Side-chain changes in an antibody Fv modelled against a helix-turn-helix protein

The target was a DNA-binding helix-turn-helix protein from Phascolarctobacterium, possibly a single domain of it.

Target sequence: MLLQIRKQRLLKGLTQEELSRRSKISKSIIIGLENGKITVTTTKTLVRIAEALECSISKFFYNQSLIY

Starting Fv: VH: EVQLVESGGGLVQPGGSLRLSCAASGFTSSIYFMHWVRQAPGKGLEWVASIFTEVDYTSYADSVKGRFTISADTSKNTAYLQMNSLRAEDTAVYYCARSETSPSRSQGGYGMAYWGQGTLVTVSS VL: DIQMTQSPSSLSASVGDRVTITCRASQSVGNYLAWYQQKPGSAPSLLIYSASNLQSGVPSRFSGSRSGTDFTLTISSLQPEDFATYYCQQYDVNYPMTFGQGTKVEIK

Modelled complex:
């Protein structure tokens, strides 16, 4: 499953570096989650990223244009 | 020099349809929002719809959901607003606007920095 | 939906005055707040983005600030070209975008 982190980051207008700074998650982990190279991660990591993006964690699991 | 130019406004009867166009020129970024914002005569600004170009995302004001559709043709650098089932309260100047973020470390710089001149839509019997 | 409430609806001021316009969000919008200036017969222009960042080309007499859900636009020394209507706007993509109702600034 490819997480929708990149979509939410771009919609908020953040760079990967700024997301890393806000979430305190390394930039390499953010890059890996966004491109699908990292496929296993913790709930804690996802919660930190969602809080930094000021969005619900549920936004990472669905493409809004494809949900019917 | 960057530019946004709206077209397609005019006089239409209630229940009718119009398609507005927003032609963009001189922009180099591929990551941006296009917006439609309207202003009824003597009134304030009202956001209508937005589309994002890099990922699939559209959003609409509740007042236009189901009636209006925003779209973009990136090969023509043009955004559109298809307006159906028009009502008198849709009478307004319609602006297109564009948001881009800075390449700097700013915190979501998607203010609407670029605006067209507006196109008038009048919905009247 | 997030309601943006501006105050005052209008004001009169003299050249050189310090002018303050406030905007309150009905719930948190973070720093996703912009301010626009609109002169009669023209499209709006962006003054402030991200609550406090000055848009390129905007005079330094304009500034923006945030305290919780309260946002402030300040003009430190009003100039004749600042006669206009000012709008705040939240742009948090979690919500439909909303503008405040506007503040008309008139020269005494």
């Amino acid at each position: 499953m490819l997480l929708q982190i990149r979509k939410q980051r771009l919609l908020k207008g953040l760079t990967q570096e700024e997301l890393s700074r806000r979430s305190k998650i390394s930039k390499s982990i953010i890059i890996g989650l966004e491109n699908g190279k990292i496929t296993v991660t913790t709930t804690k990591t996802l919660v930190r990223i969602a809080e930094a993006l000021e969005c619900s964690i549920s936004k990472f699991f669905y493409n809004q244009s494809l949900i019917y | 020099e960057v530019q946004l130019v709206e077209s397609g406004g005019g006089l239409v009867q209630p229940g009718g349809s119009l398609r507005l166009s927003c032609a963009a020129s001189g922009f180099t970024s591929s990551i941006y929002f296009m917006h439609w914002v309207r202003q009824a005569p003597g009134k304030g600004l009202e956001w209508v719809a937005s589309i994002f170009t890099e990922v699939d995302y559209t959003s609409y004001a509740d007042s236009v959901k189901g009636r209006f559709t925003i779209s973009a043709d990136t090969s023509k650098n043009t955004a559109y607003l298809q307006m159906n089932s028009l009502r008198a309260e849709d009478t307004a100047v319609y602006y297109c606007a564009r948001s881009e973020t800075s390449p700097s470390r700013s915190q979501g710089g998607y203010g609407m920095a670029y605006w067209g001149q507006g196109t008038l839509v009048t919905v009247s019997s | 939906d997030i309601q943006m409430t501006q105050s005052p609806s209008s004001l009169s001021a003299s050249v050189g005055d310090r002018v303050t316009i406030t905007c309150r969000a009905s719930q948190s919008v973070g720093n996703y707040l912009a301010w626009y200036q609109q002169k009669p017969g023209s499209a709006p222009s962006l003054l402030i983005y991200s609550a406090s960042n000055l848009q390129s080309g905007v005079p330094s007499r304009f500034s923006g600030s945030r305290s919780g859900t309260d946002f402030t636009l300040t003009i430190s020394s009003l100039q004749p070209e600042d006669f206009a209507t000012y709008y705040c706007q939240q742009y948090d993509v979690n919500y439909p975008m909303t503008f405040g109702q506007g503040t008309k600034v008139e020269i005494k």

The site centred on the helix running from Arg6 to Lys12 and the loop after it, with Glu54 alongside. Antibody residues are marked heavy or light and numbered sequentially along each chain; unmarked residues are the target's. All structures and binding outcomes were computational predictions, and none was measured. Each round was compared with the baseline, the best design up to that point.

Round 1. Heavy S106K replaced a CDR-H3 serine that only grazed Gly13 and Leu14. The variant ranked about level with the baseline and was not kept. The lysine reached Glu18, but this contact at the edge of the site apparently added little.

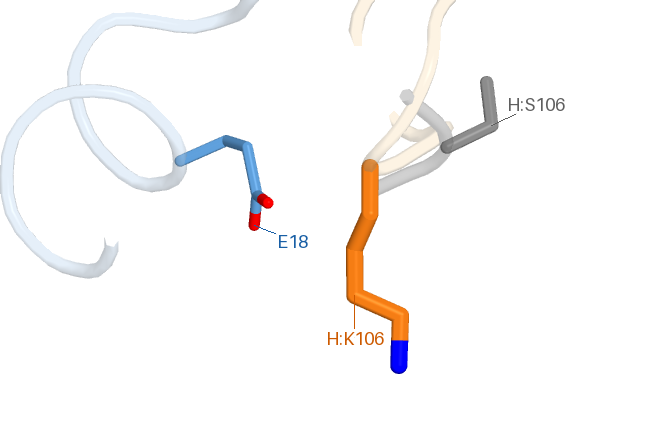
Heavy S106K near target Glu18, with the old side chain in gray, the new one in orange and target residues in blue. Only one of the repeated predictions is pictured each time, with dashes for its possible hydrogen bonds; only those that persist from model to model count as bonds in the text.

Round 2. Heavy Y57N, light Y32H and light V93T were made together. Heavy Tyr57 had lain against Leu11, light Val93 against Leu11 and Lys12, and light Tyr32 against Lys12 while hydrogen-bonding to Glu54. This design ranked far lower and could not be placed reliably on the target. Reduced nonpolar cover around Leu11 and Lys12 was a plausible cause, though no single change could be blamed.

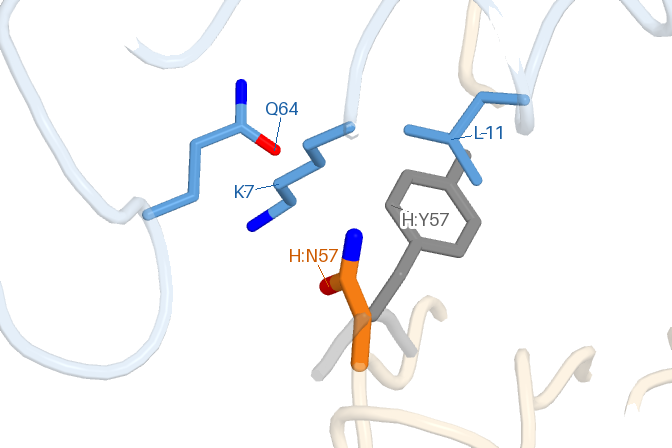
Heavy Y57N, overlaid on the earlier pose, with target Lys7, Leu11 and Gln64.

Round 3. Light Y32F removed the hydroxyl from the tyrosine that touched Lys12 and bonded to Glu54. The result was a poorer predicted binder. Phenylalanine touched both residues but could not make the hydrogen bond, which may explain the drop. Elsewhere, heavy Gly108 gained a backbone bond to Gly13, and heavy Glu54 lost its packing against Arg6.

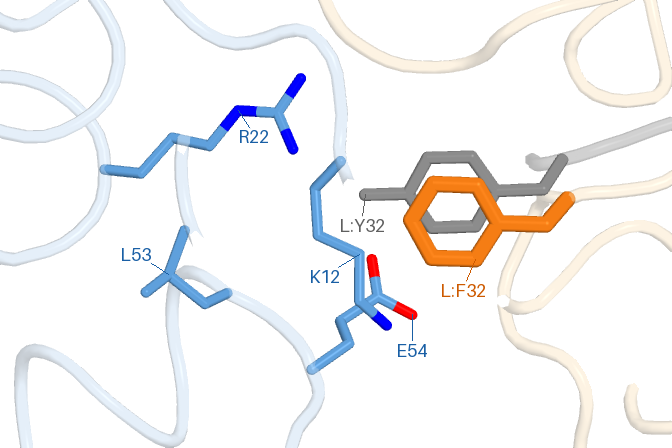
Light Y32F with target Lys12, Arg22, Leu53 and Glu54.

Round 4. Heavy F52M, heavy D56N and light D92N were combined. Heavy Phe52 had contacted Leu10 and Leu11, heavy Asp56 had hydrogen-bonded to Lys7 and Ser65, and light Asp92 had formed a salt bridge with Lys12. The variant ranked higher, and all three changes entered the baseline. The methionine touched only Leu10, both asparagines made only faint contact, and heavy Glu54 left Leu10. New hydrogen bonds joined the heavy Val55 backbone to Lys7 and light Asn94 to Lys12. These may have offset the losses, but the contacts did not clearly explain the gain.

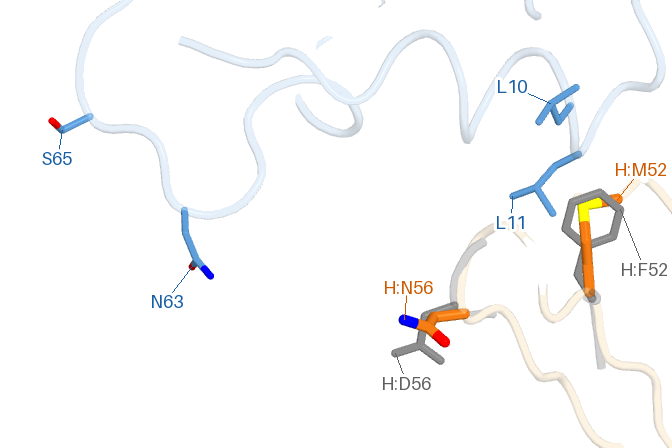
Heavy D56N and F52M with target Leu10, Leu11, Asn63 and Ser65.

Round 5. Heavy I31W, heavy R105N and light Y32R came next. Heavy Ile31 had rested on Leu10, heavy Arg105 had no stable contact, and light Tyr32 now touched only Lys12. The combination was a much poorer predicted binder. The tryptophan stayed on Leu10 and the asparagine brushed Gly13. Light Arg32 formed a salt bridge with Glu54 but lay near Arg22, a possible source of repulsion.

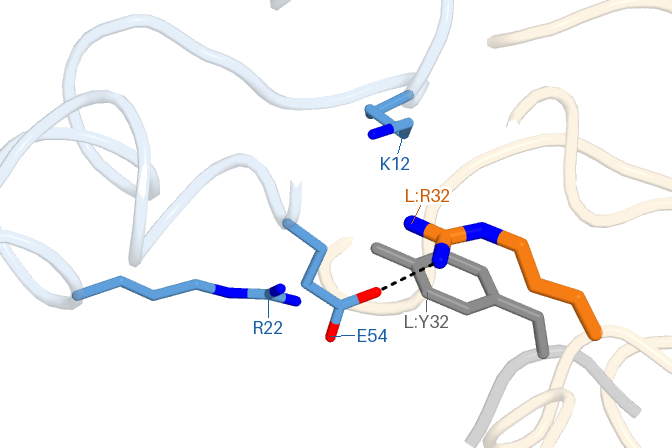
Light Y32R with target Lys12, Arg22 and Glu54.

Round 6. Light Y32R alone replaced the ring lying against Lys12. It ranked lower. The arginine again paired with Glu54 and also bonded to the Lys12 backbone, while heavy Val55 lost its bond to Lys7. Positive charge near Arg22 probably outweighed the new bonds. The steeper fall in round 5 suggested that the heavy changes there had added a cost.

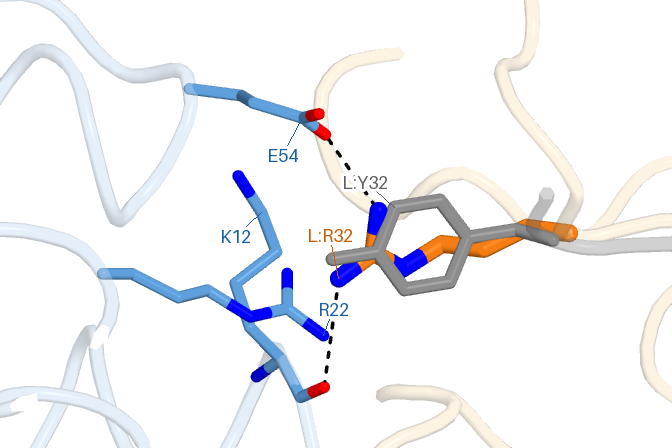
Light Y32R as a single change, with target Lys12, Arg22 and Glu54.

Round 7. Heavy I31M, heavy Y110H and light Y32F were tested together. Heavy Ile31 had touched Leu10 and light Tyr32 had touched Lys12, while heavy Tyr110 had bonded to the Leu10 backbone and covered Leu11, Lys12 and Gly13. The design fell far below the baseline. Methionine and phenylalanine preserved their contacts, but histidine held none, making heavy position 110 the likeliest, though unisolated, cause.

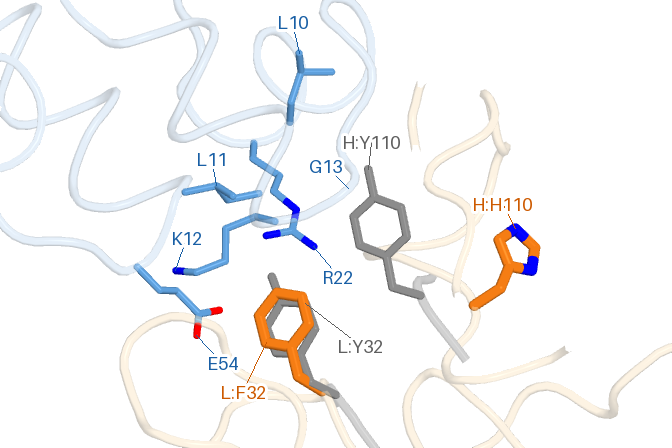
Heavy Y110H and light Y32F with target Leu10 through Gly13, Arg22 and Glu54.

Round 8. Heavy M52F, G108D and Y110T altered the methionine on Leu10, the glycine bonded backbone to backbone with Gly13, and the tyrosine spanning Leu10 to Gly13. This variant ranked far lower, with no dependable binding pose. Losing the tyrosine and restricting the glycine's flexible backbone could both have disturbed CDR-H3.

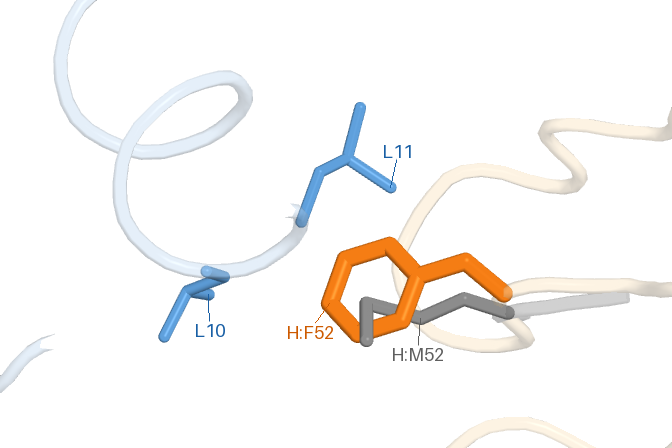
Heavy M52F, overlaid on the earlier pose, with target Leu10 and Leu11.

Round 9. Heavy Y110N changed only the tyrosine spanning Leu10 to Gly13. A poorer predicted binder resulted. Asparagine made no lasting contact, presumably because, like histidine, it was too short to cover the helix end and reach the Leu10 backbone.

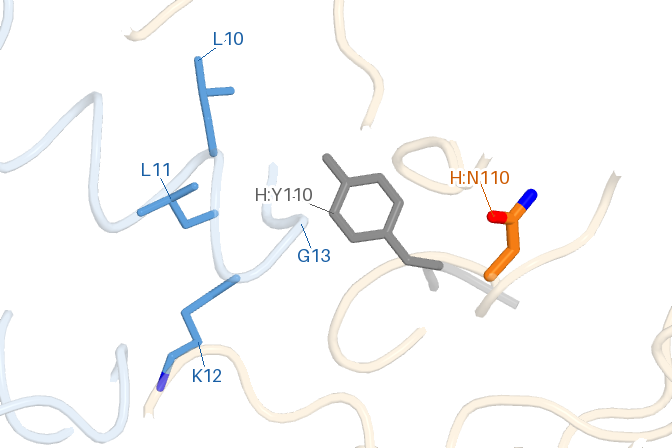
Heavy Y110N with target Leu10, Leu11, Lys12 and Gly13.

Round 10. Heavy F33R, heavy P103G and light N94D were introduced. Heavy Phe33 had sat on Leu11, heavy Pro103 had no stable contact, and light Asn94 had bonded to Lys12 and the Glu54 backbone. The ranking dropped steeply. The arginine only skimmed Leu11, as the glycine did Thr15. The aspartate formed a salt bridge with Lys12 and touched Cys55 but lost the backbone bond. Heavy Val55 gained contact with Leu10 and lost its Lys7 bond. Replacing a ring beside Leu11 with a charge may have contributed.

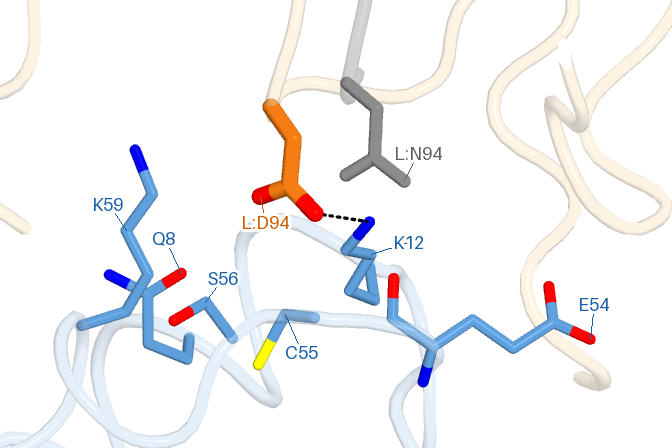
Light N94D with target Gln8, Lys12, Glu54, Cys55, Ser56 and Lys59.

Round 11. Heavy F33M exchanged the ring on Leu11 for a flexible nonpolar chain. The variant ranked lower. Methionine did not hold the target, heavy Tyr110 came off Leu11, and heavy Val55 lost its Lys7 bond. The ring's shape therefore seemed to matter, perhaps also by supporting its neighbours.

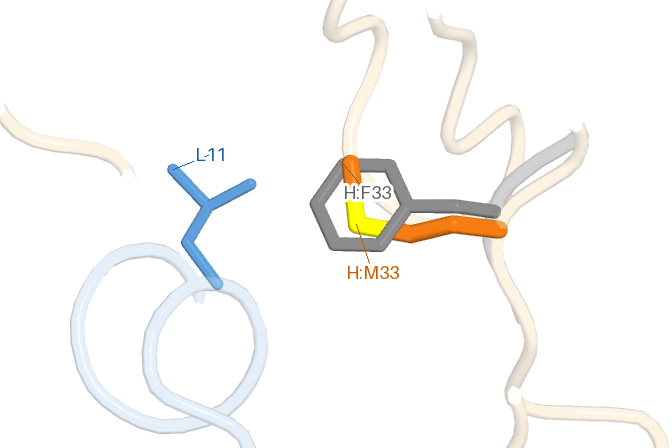
Heavy F33M with target Leu11.

Round 12. Heavy T101F enlarged a CDR-H3 residue that had only brushed Gly13. This was a better predicted binder and became the baseline. The phenylalanine lay across Leu10, Gly13, Leu14 and Thr15, probably burying surface that threonine could not reach.

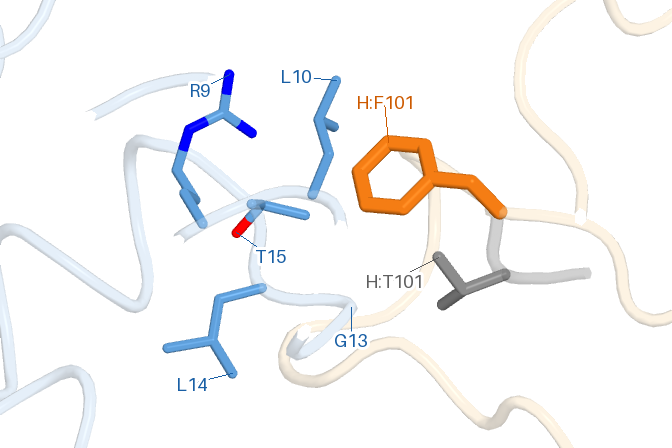
Heavy T101F with target Arg9, Leu10, Gly13, Leu14 and Thr15.

Round 13. Heavy Y57R replaced the tyrosine that now lay against Lys7 and Leu11. It ranked far lower, and its position on the target was uncertain. As with asparagine in round 2, loss of the ring was a likely factor, here perhaps compounded by positive charge beside Lys7.

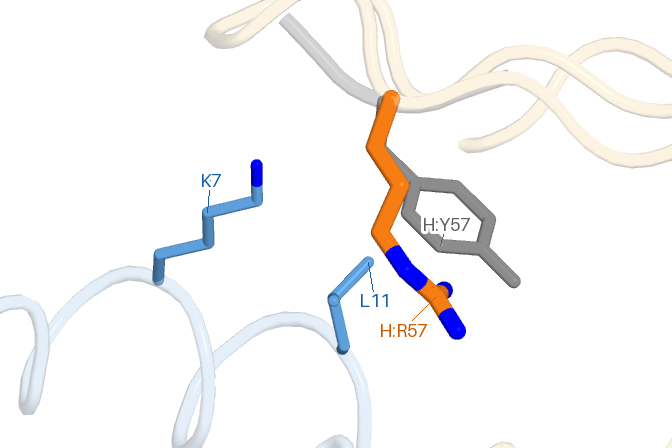
Heavy Y57R, overlaid on the earlier pose, with target Lys7 and Leu11.

Round 14. Heavy F33P, N56D and Y110W altered the ring on Leu11, an asparagine grazing Lys7, and the tyrosine spanning Leu10 to Gly13. The outcome was a much poorer predicted binder. Proline and aspartate made no stable contact, and tryptophan engaged only Leu11, bonding to its backbone. Light Tyr32 gained contact with Glu54, but heavy Tyr57, Phe101 and Gln107 left Lys7, Thr15 and Glu18, respectively. Disturbing two central rings probably loosened the wider interface.

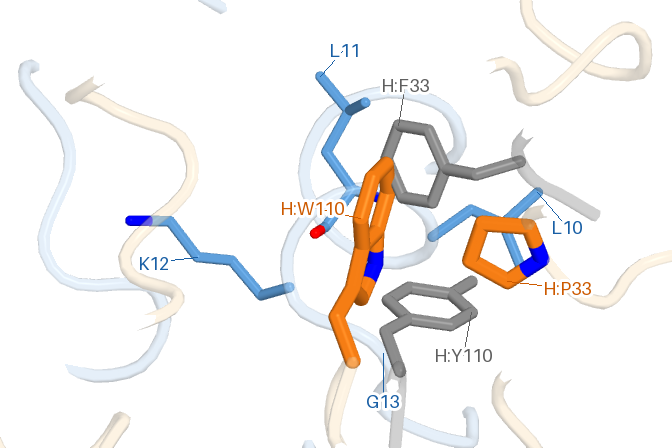
Heavy Y110W and F33P with target Leu10, Leu11, Lys12 and Gly13.

Round 15. Light Y32W enlarged the ring against Lys12. The ranking was essentially unchanged, and the baseline was retained. Tryptophan touched Lys12 and Glu54 and bonded to the Lys12 backbone. Like tyrosine, it offered a large, uncharged ring with a hydrogen-bond donor, which may explain why it was tolerated.

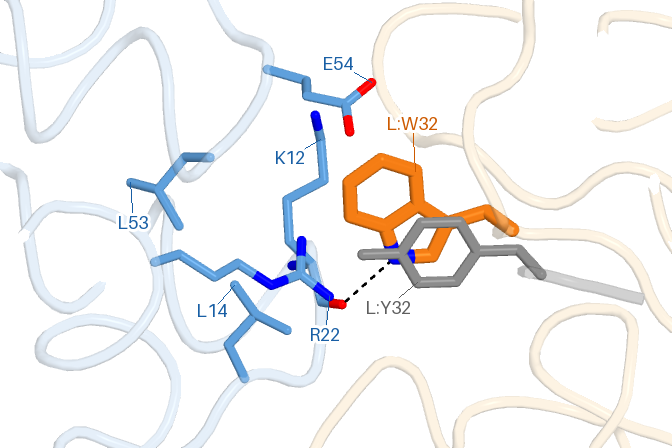
Light Y32W with target Lys12, Leu14, Arg22, Leu53 and Glu54.

The best design came from round 12 and carried heavy F52M, D56N and T101F with light D92N. It ranked far higher than the start, and its interface was predicted with confidence.

Final Fv: VH: EVQLVESGGGLVQPGGSLRLSCAASGFTSSIYFMHWVRQAPGKGLEWVASIMTEVNYTSYADSVKGRFTISADTSKNTAYLQMNSLRAEDTAVYYCARSEFSPSRSQGGYGMAYWGQGTLVTVSS VL: DIQMTQSPSSLSASVGDRVTITCRASQSVGNYLAWYQQKPGSAPSLLIYSASNLQSGVPSRFSGSRSGTDFTLTISSLQPEDFATYYCQQYNVNYPMTFGQGTKVEIK

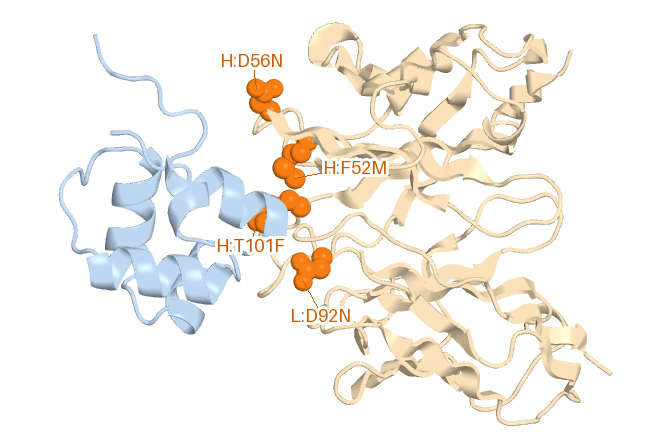
The final complex, with the target in pale blue, the Fv in pale orange and side chains differing from the start as orange spheres.

Overall, the predictions favored nonpolar cover over Leu10, Leu11 and the adjoining loop. This came chiefly from phenylalanine at heavy 33 and 101 and tyrosine at heavy 57 and 110, the last also bonding to the Leu10 backbone. Beside Lys12, light 32 suited tyrosine or tryptophan. Heavy Ile31, Met52 and Val55 and light Val93 completed the modelled packing. Polar links ran from heavy Glu54 to Arg6, heavy Gln107 to Arg22, heavy Gly108 to Gly13, and light Asn94 to Lys12 and Glu54, though these were not tested singly. The predictions disfavored replacing the central rings with smaller or flexible side chains, and placing positive charge near Lys7 or Arg22, even where it brought a new salt bridge.